# Minibinder design against SSU72

The target was RNA polymerase II subunit A C-terminal domain phosphatase SSU72.

Target sequence: MPLRVAVVCSSNQNRSMEAHNILSKRGFNVRSFGTGTHVKLPGPAPDKPNVYDFKTTYDQMYNDLLRKDKELYTQNGILHMLDRNRRIKPRPERFQSCKDLFDLILTCEERVYDQVVEDLNSREQETCQPVHVVNVDIQDNPEEATLGAFLICELCQCIQHTEDMENEIEELLQEFEEKSGRAFLHTVCFY

Starting minibinder: MSNYDELSPEERRYLREVLSIYYGRSFEEASEEEIRELFEEFYREKLGGNLEAIFRILKIFRR

The two are predicted to dock like this:
């Protein structure tokens, strides 16, 4: 059975979408999500972000920011990011609204990890099917999102090639901690 | 001086896998010149010209 993967960040814009793109290109069955209440994108100052709800499409965000300040959002790469995102799917998706089943969920920061685990544990169990939630901290900038996407992709590749994921995942995570210099969090939830 | 030339032969093999993922096609039969050009594009566009970043990515692909 192909591995069902979810990649999750706060706004479903940078980190989760870069991972989604790379995993999709390698042929994974992947979905991506955010856990935030709103979508936040950098604005002209640190205290002036662009805020959208999750119903706003990437195309709408693209056109809005193009109209607001083409030079700024071309220079800081956000228009390029939104253009990439709209080729993958129409809009960001909220993890808490999704009822699909996954085998593996990758989160990009501890707060998102906690939100995903809390959401899964708040649901009524129907199938008792396990899902692995794994966190690795990835800073929300373009270069770190790229590094994180390759890290997640290679981890998923290794997990997919195991004979027994349940017995092998902890050893794999230790190996990836050593190779990346990053700490991983891991827990099992049940649908 | 090319940043590609700073990679070891082993790192160049891992690079082909990284580029295959990024571009969505195989480079097993690509020439060294093609790989050099694709690497410089990837390096500049996705890694901001940060040489340390490429070595961090390639390290992930080591056995």
């Amino acid at each position: 059975m192909p591995l069902r993967v979810a990649v999750v960040c706060s706004s479903n814009q940078n980190r989760s979408m870069e991972a989604h793109n790379i995993l999709s290109k390698r042929g994974f069955n992947v979905r991506s999500f955010g856990t935030g209440t709103h979508v936040k994108l950098p604005g002209p100052a640190p205290d002036k972000p662009n805020v959208y709800d999750f119903k706003t499409t990437y195309d709408q965000m693209y056109n809005d920011l193009l109209r607001k300040d083409k030079e700024l959002y071309t220079q800081n790469g956000i228009l390029h990011m939104l253009d990439r995102n709209r080729r993958i799917k129409p809009r960001p998706e909220r993890f808490q609204s999704c009822k699909d089943l996954f085998d593996l969920i990758l989160t990009c920061e501890e707060r998102v990890y906690d939100q995903v685990v809390e959401d899964l544990n708040s649901r009524e169990q129907e199938t008792c099917q396990p899902v692995h939630v794994v966190n690795v901290d990835i800073q929300d900038n373009p270069e770190e999102a790229t590094l994180g996407a390759f890290l997640i992709c290679e981890l998923c590749q290794c997990i997919q090639h195991t004979e027994d994921m349940e017995n092998e995942i902890e050893e794999l995570l230790q190996e990836f901690e050593e190779k990346s210099g990053r700490a991983f969090l891991h827990t099992v939830c049940f649908y | 001086m090319s940043n590609y030339d700073e990679l070891s032969p082993e790192e160049r093999r891992y690079l082909r896998e990284v580029l295959s993922i990024y571009y969505g096609r195989s480079f097993e039969e690509a020439s060294e010149e093609e790989i050099r050009e694709l690497f410089e594009e990837f390096y500049r566009e996705k890694l901001g010209g940060n040489l340390e970043a490429i070595f961090r990515i390639l390290k992930i692909f080591r056995r």

Every structure and every effect on binding described here was computed, not measured in an experiment.

## 1. Ser8 to Thr

The first mutant changed binder Ser8, a loop residue with no lasting target contact, to Thr. It was predicted to keep about the affinity of its parent, the starting design. Thr8 made no lasting contact either, and the edit was not kept.

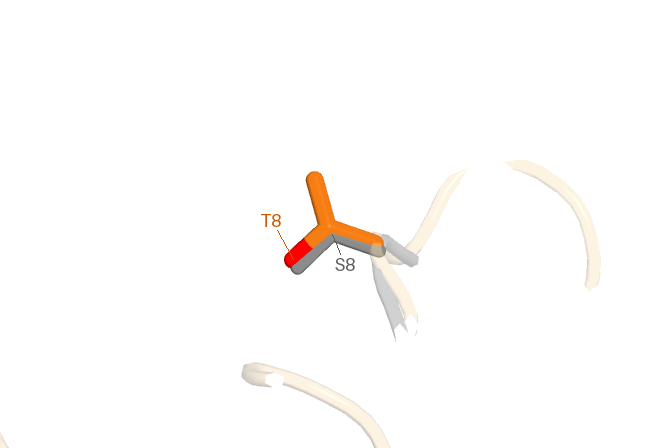
Ser8 to Thr, with the old side chain gray and the new one orange; target residues, blue in close-ups, are too distant to appear. Dashes in these pictures mark polar contacts in a single prediction; the description keeps to bonds found in a majority of the models.

## 2. Ile57 to Phe

Binder Ile57, which rested against target Leu147 and Phe150 from helix 3, became Phe. In silico, affinity fell far below the parent's. The mutant could not be placed reliably on the target, perhaps because the ring was too bulky for the space Ile filled. Ile57 stayed.

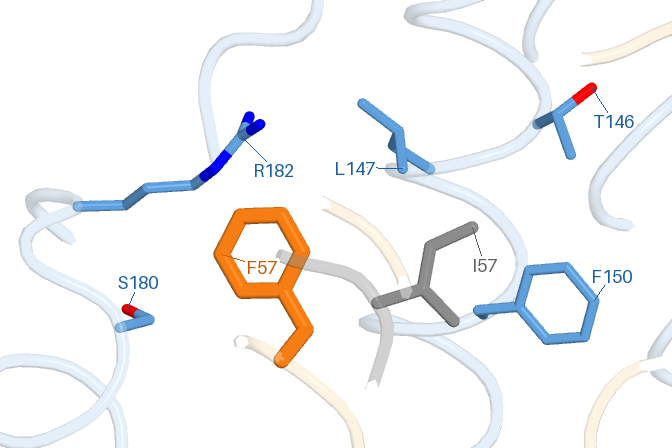
Ile57 to Phe, beside target Thr146, Leu147 and Phe150.

## 3. Gly48 to Arg

Arg replaced binder Gly48, a loop residue that only grazed target Glu143. Modelled engagement with the target likely faded. Arg48 lay against Glu143 but formed no salt bridge, and may have cost the loop a backbone shape that glycine adopts easily. The edit was dropped.

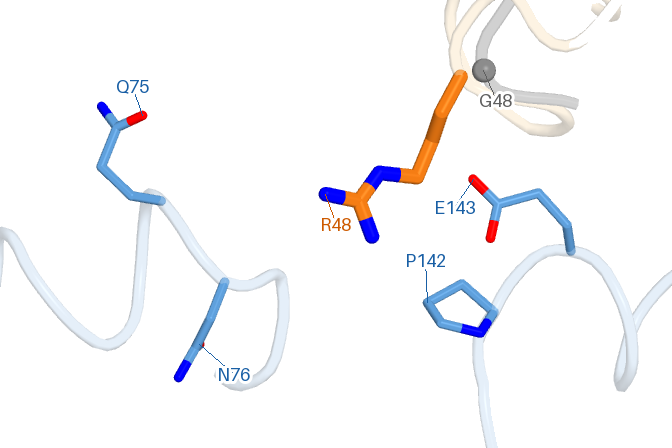
Gly48 to Arg, near target Pro142 and Glu143.

## 4. Lys46 to Tyr

Binder Lys46, in helix 2, became Tyr. The lysine had formed a salt bridge with target Glu18 and leaned on target Thr146, close to the target's positive Arg84. There was reason to expect weaker binding. Tyr46 only brushed target His80 and Thr146, while binder Tyr22 took over contact with target Ile22 from binder Ile21 and also reached target Phe150. Losing the salt bridge probably outweighed these gains, and Lys46 was retained.

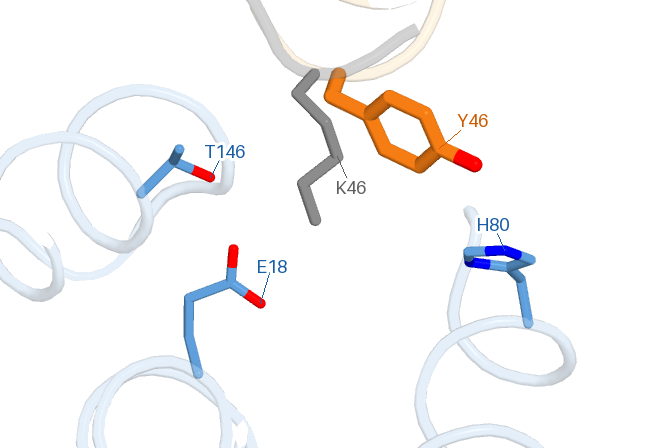
Lys46 to Tyr, with target Glu18, His80 and Thr146.

## 5. Ile21 to Met, Ala53 to Asn, Phe61 to Pro, Arg62 to Ala

Before these binder edits, Ile21 in helix 1 sat among target Ile22, Arg26, Phe150 and Cys153. In helix 3, Ala53 grazed target Leu147 and Phe61 met target Phe150 and Glu154, while the following Arg62 had a backbone hydrogen bond to target Lys179. Placed in the parent, the edits shifted predicted binding sharply for the worse. No dependable complex emerged, and none was kept. Proline may have distorted the helix end, but no edit was isolated.

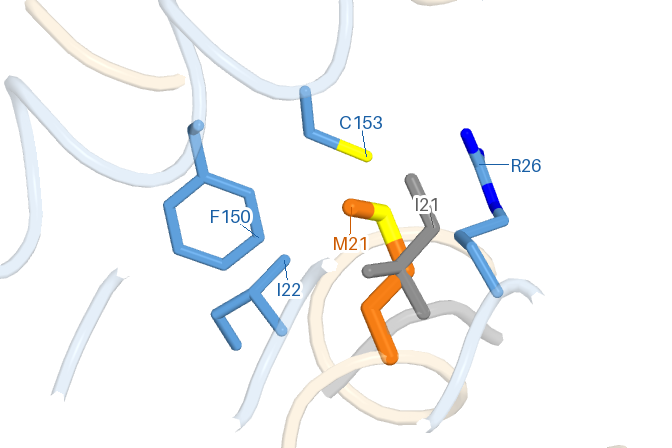
Ile21 to Met, among target Ile22, Arg26, Phe150 and Cys153.

## 6. Glu17 to Ala, Val18 to Lys, Tyr22 to Asn, Phe61 to Tyr

In binder helix 1, Glu17 had a salt bridge to target Arg26, and Tyr22 a backbone hydrogen bond to target Lys25. Binder Val18 and Phe61 both touched target Phe150. The mutant was predicted to lose much of the parent's affinity and was discarded. Its placement was uncertain. A charge beside Phe150 and the missing salt bridge were plausible causes, though inseparable from the other edits.

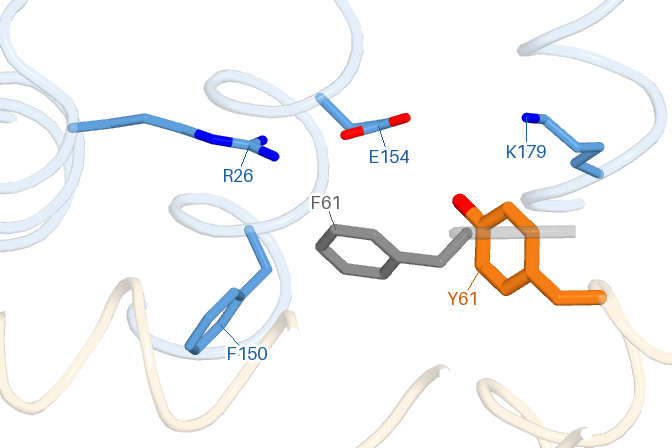
Phe61 to Tyr, overlaid on the earlier design's pose, with target Arg26, Phe150, Glu154 and Lys179.

## 7. Phe55 to Arg

Binder Phe55, in helix 3 but without stable target contact, became Arg. In silico, affinity improved over the parent's. Arg55 made no stable contact either, and binder Lys46 stopped leaning on target Thr146, so the contacts did not explain the gain. This mutant became the parent.

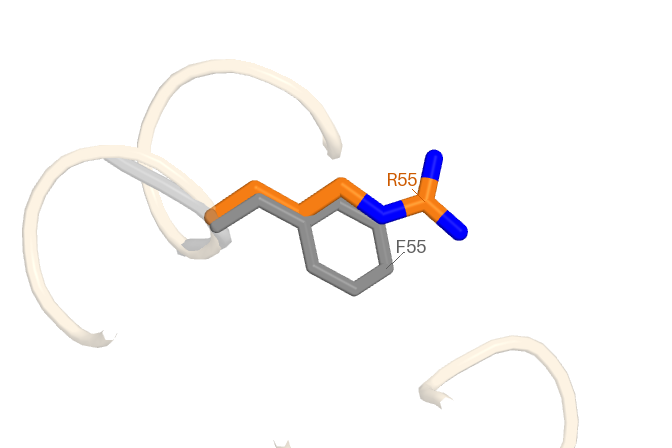
Phe55 to Arg, with no target residue near enough to show.

## 8. Phe42 to Tyr, Lys46 to Arg, Gly48 to Met, Ile57 to His

Binder Phe42, in helix 2, had rested on target Thr146 and Phe150. Lys46 had paired with target Glu18, Gly48 had skimmed target Glu143, and Ile57 had met target Leu147 and Phe150. Predicted engagement likely faded severely. The model found no convincing arrangement, possibly because Tyr and His brought polar groups to a nonpolar patch, though the edits were not separated. The parent stood.

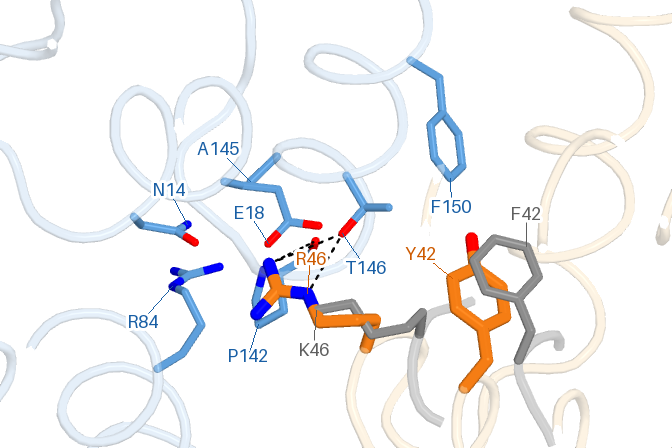
Lys46 to Arg and Phe42 to Tyr, with target Glu18, Arg84, Thr146 and Phe150.

## 9. Lys46 to Gln, Leu47 to Arg, Arg56 to His, Phe61 to Gln

These edits replaced binder residues touching target Glu18 (Lys46), target Thr146 (Leu47, in helix 2), target Leu147 (Arg56, in helix 3), and target Phe150 and Glu154 (Phe61). There was reason to expect far weaker binding. No reliable complex formed in the model, and all four were dropped. Removing a salt bridge and two hydrophobic contacts together may have been too much.

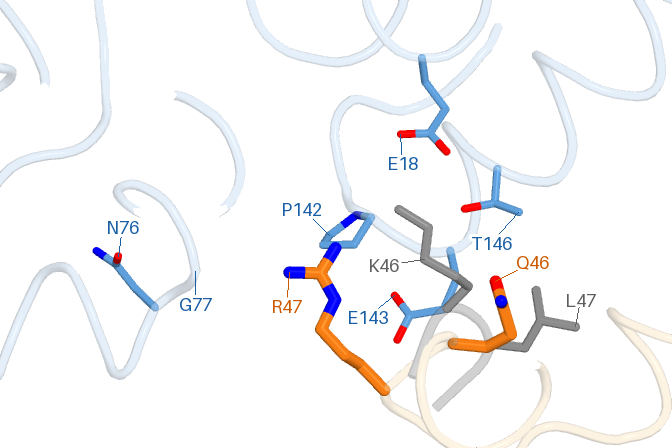
Leu47 to Arg and Lys46 to Gln, overlaid on the earlier design's pose, near target Glu18, Glu143 and Thr146.

## 10. Ser26 to Asp, Phe27 to Met, Arg56 to Glu, Arg62 to Glu

Binder loop residues Ser26 and Phe27 had no lasting target contact. Binder Arg56 touched target Leu147 near the positive target Arg182, and Arg62 had its backbone hydrogen bond to target Lys179. Placed in the parent, the edits shifted predicted binding favorably.

Glu56 and Glu62 preserved the contacts with Leu147 and Lys179. Binder Tyr22 reached target Phe150, binder Lys46 gained packing and a backbone hydrogen bond with target Thr146, and binder Ile21 left target Ile22. Relief of repulsion from Arg182 may have helped, but Arg56 to Glu was never tried alone. All four edits were carried forward.

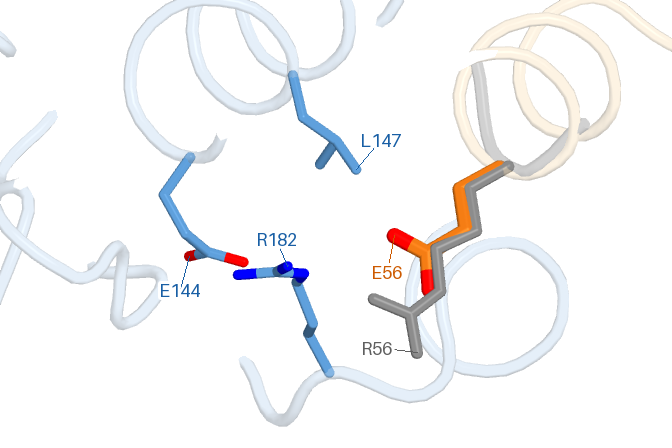
Arg56 to Glu, with target Glu144, Leu147 and Arg182.

## 11. Lys46 to Ser

Ser replaced binder Lys46, which now held both target Glu18 and Thr146. The mutant was predicted to lose affinity. Ser46 only skimmed target Pro142, Glu143 and Thr146, without the salt bridge or hydrogen bond. As with Tyr, the result suggested that this position needed a long, positive side chain. Lys46 stayed.

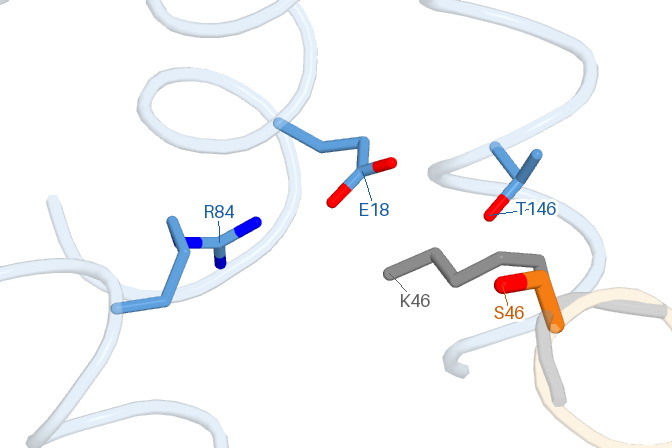
Lys46 to Ser, with target Glu18, Arg84 and Thr146.

## 12. Val18 to Met, Gly48 to Tyr, Ile57 to Val, Arg63 to Lys

Binder Val18 and Ile57 had both touched target Phe150, and Gly48 had grazed target Glu143. The binder's terminal Arg63 had a salt bridge with target Glu154, near target Arg26. In silico, affinity declined steeply, and the parent was retained.

Met18 and Val57 kept their partners, Tyr48 met target Pro142, and binder Tyr22 reached target Ile22. However, Lys63 lost the salt bridge, binder Lys46 released target Thr146, and binder Ile60 lost its backbone hydrogen bond to target Lys179. These losses probably added up, with no single edit clearly responsible.

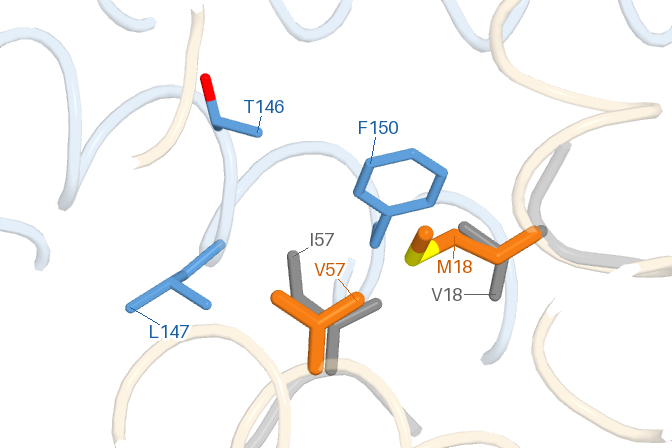
Ile57 to Val and Val18 to Met, beside target Thr146, Leu147 and Phe150.

## 13. Glu28 to Met

Binder Glu28, a loop residue without a regular target partner, became Met. Modelled engagement likely remained steady. Met28 found no partner either, which suggested that the position mattered little to the interface. The edit was not adopted.

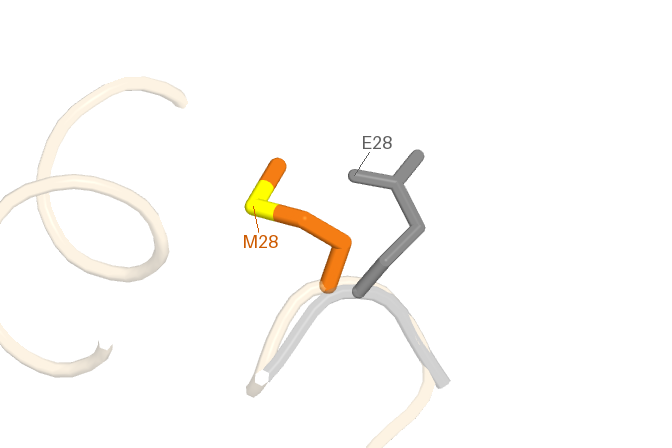
Glu28 to Met, with no target residue in range.

## 14. Glu17 to Tyr

Tyr replaced binder Glu17, which formed a salt bridge with target Arg26 but lay near the negative target Glu154. There was reason to expect weaker binding. Tyr17 hydrogen-bonded to Arg26, and binder Ile60 gained contact with target Phe150. The charge pair was apparently worth more, even with a like charge nearby, and Glu17 remained.

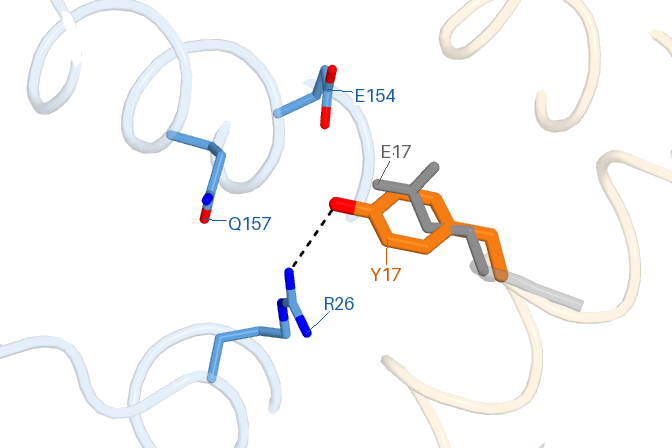
Glu17 to Tyr, with target Arg26, Glu154 and Gln157.

## 15. Val18 to Asp

Binder Val18, which rested on target Phe150, became Asp. Placed in the parent, this edit shifted predicted binding strongly for the worse. The binder could no longer be positioned with confidence, probably because burying a carboxylate against an aromatic ring strips away its water without offering a partner. Val18 was kept.

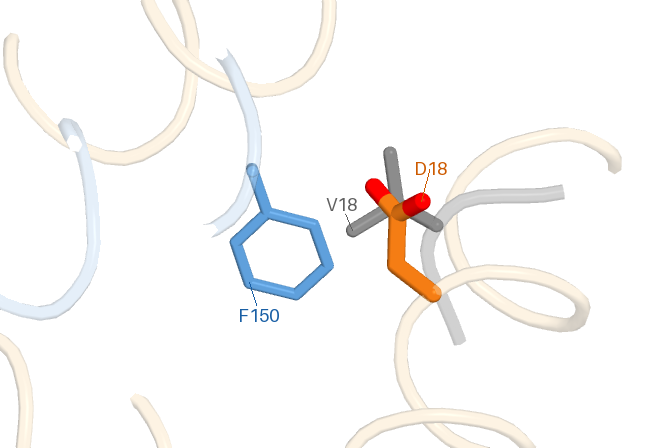
Val18 to Asp, beside target Phe150.

## 16. Glu62 to Arg

Binder Glu62, with its backbone hydrogen bond to target Lys179, reverted to Arg. The mutant was predicted to keep roughly the parent's affinity. Arg62 only brushed Lys179, suggesting that the bond was dispensable and that this position contributed little to mutant 10's gain. The parent kept Glu62.

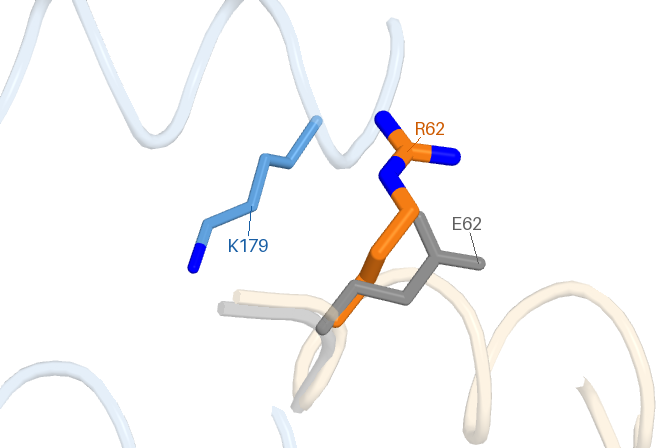
Glu62 to Arg, next to target Lys179.

## 17. Tyr22 to Asp, Leu47 to Glu, Ile57 to Phe, Phe61 to Leu

Binder Tyr22, Ile57 and Phe61 had all bordered target Phe150, while Leu47 lay against target Thr146. In silico, affinity dropped far below the parent's. No trustworthy placement was found, and the edits were discarded. Ile57 to Phe had been very damaging alone in the starting design and may have sufficed here, although the two acids also replaced packing residues.

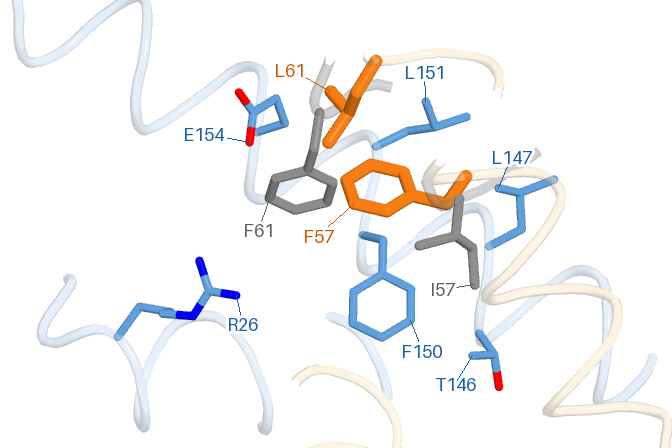
Ile57 to Phe and Phe61 to Leu, with target Leu147, Phe150, Leu151 and Glu154.

## 18. Tyr43 to Leu

Binder Tyr43, in helix 2 without persistent target contact, became Leu. Predicted engagement likely intensified. Leu43 had no persistent contact either, but binder Ile60 now reached target Phe176. A small repacking of the binder's helices may have been responsible. The edit was kept.

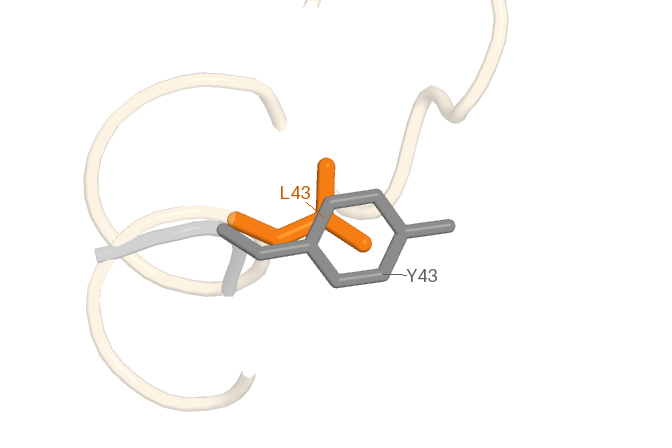
Tyr43 to Leu, with no target residue close enough to draw.

## What the predictions favor for SSU72

Mutant 18 was the best design overall, with a confidently modelled interface and far better predicted binding than the start. It carried Ser26 to Asp, Phe27 to Met, Tyr43 to Leu, Phe55 to Arg, Arg56 to Glu and Arg62 to Glu.

Final minibinder: MSNYDELSPEERRYLREVLSIYYGRDMEEASEEEIRELFEEFLREKLGGNLEAIREILKIFER

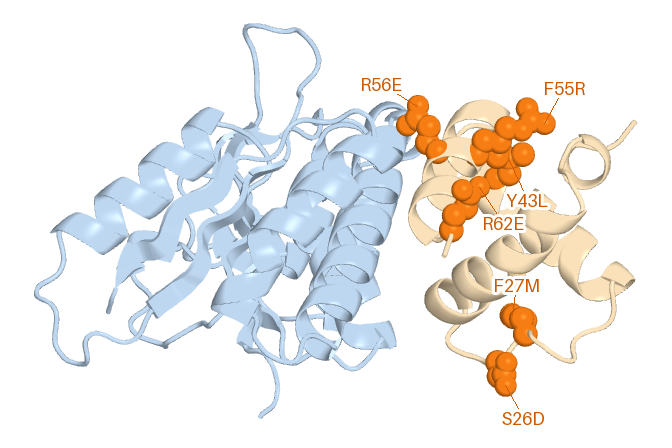
The final complex, with the target pale blue, the binder pale orange and side chains that differ from the start as orange spheres.

The predictions favored a hydrophobic enclosure around target Phe150, built from binder Val18, Ile21, Tyr22, Phe42, Ile57 and Phe61. Binder Leu47 extended it to target Thr146, and binder Ile60 to target Leu151 and Phe176. Branched aliphatic side chains suited positions 18, 21, 47, 57 and 60, and aromatic ones 22, 42 and 61, although only 18 and 57 were edited singly.

Around that core, they favored complementary charges: binder Glu17 with target Arg26, binder Lys46 with target Glu18 and, less certainly, binder Arg63 with target Glu154. An acid at binder position 56, where Arg had sat near target Arg182, was supported only as part of a group.

The edits to avoid were a charge at binder position 18, a bulky ring at 57, neutral replacements at 17 or 46, and a large residue in place of Gly48. Every predicted gain left the core residues and these three charge pairs unedited, and included an edit away from direct target contact, as at positions 43 and 55.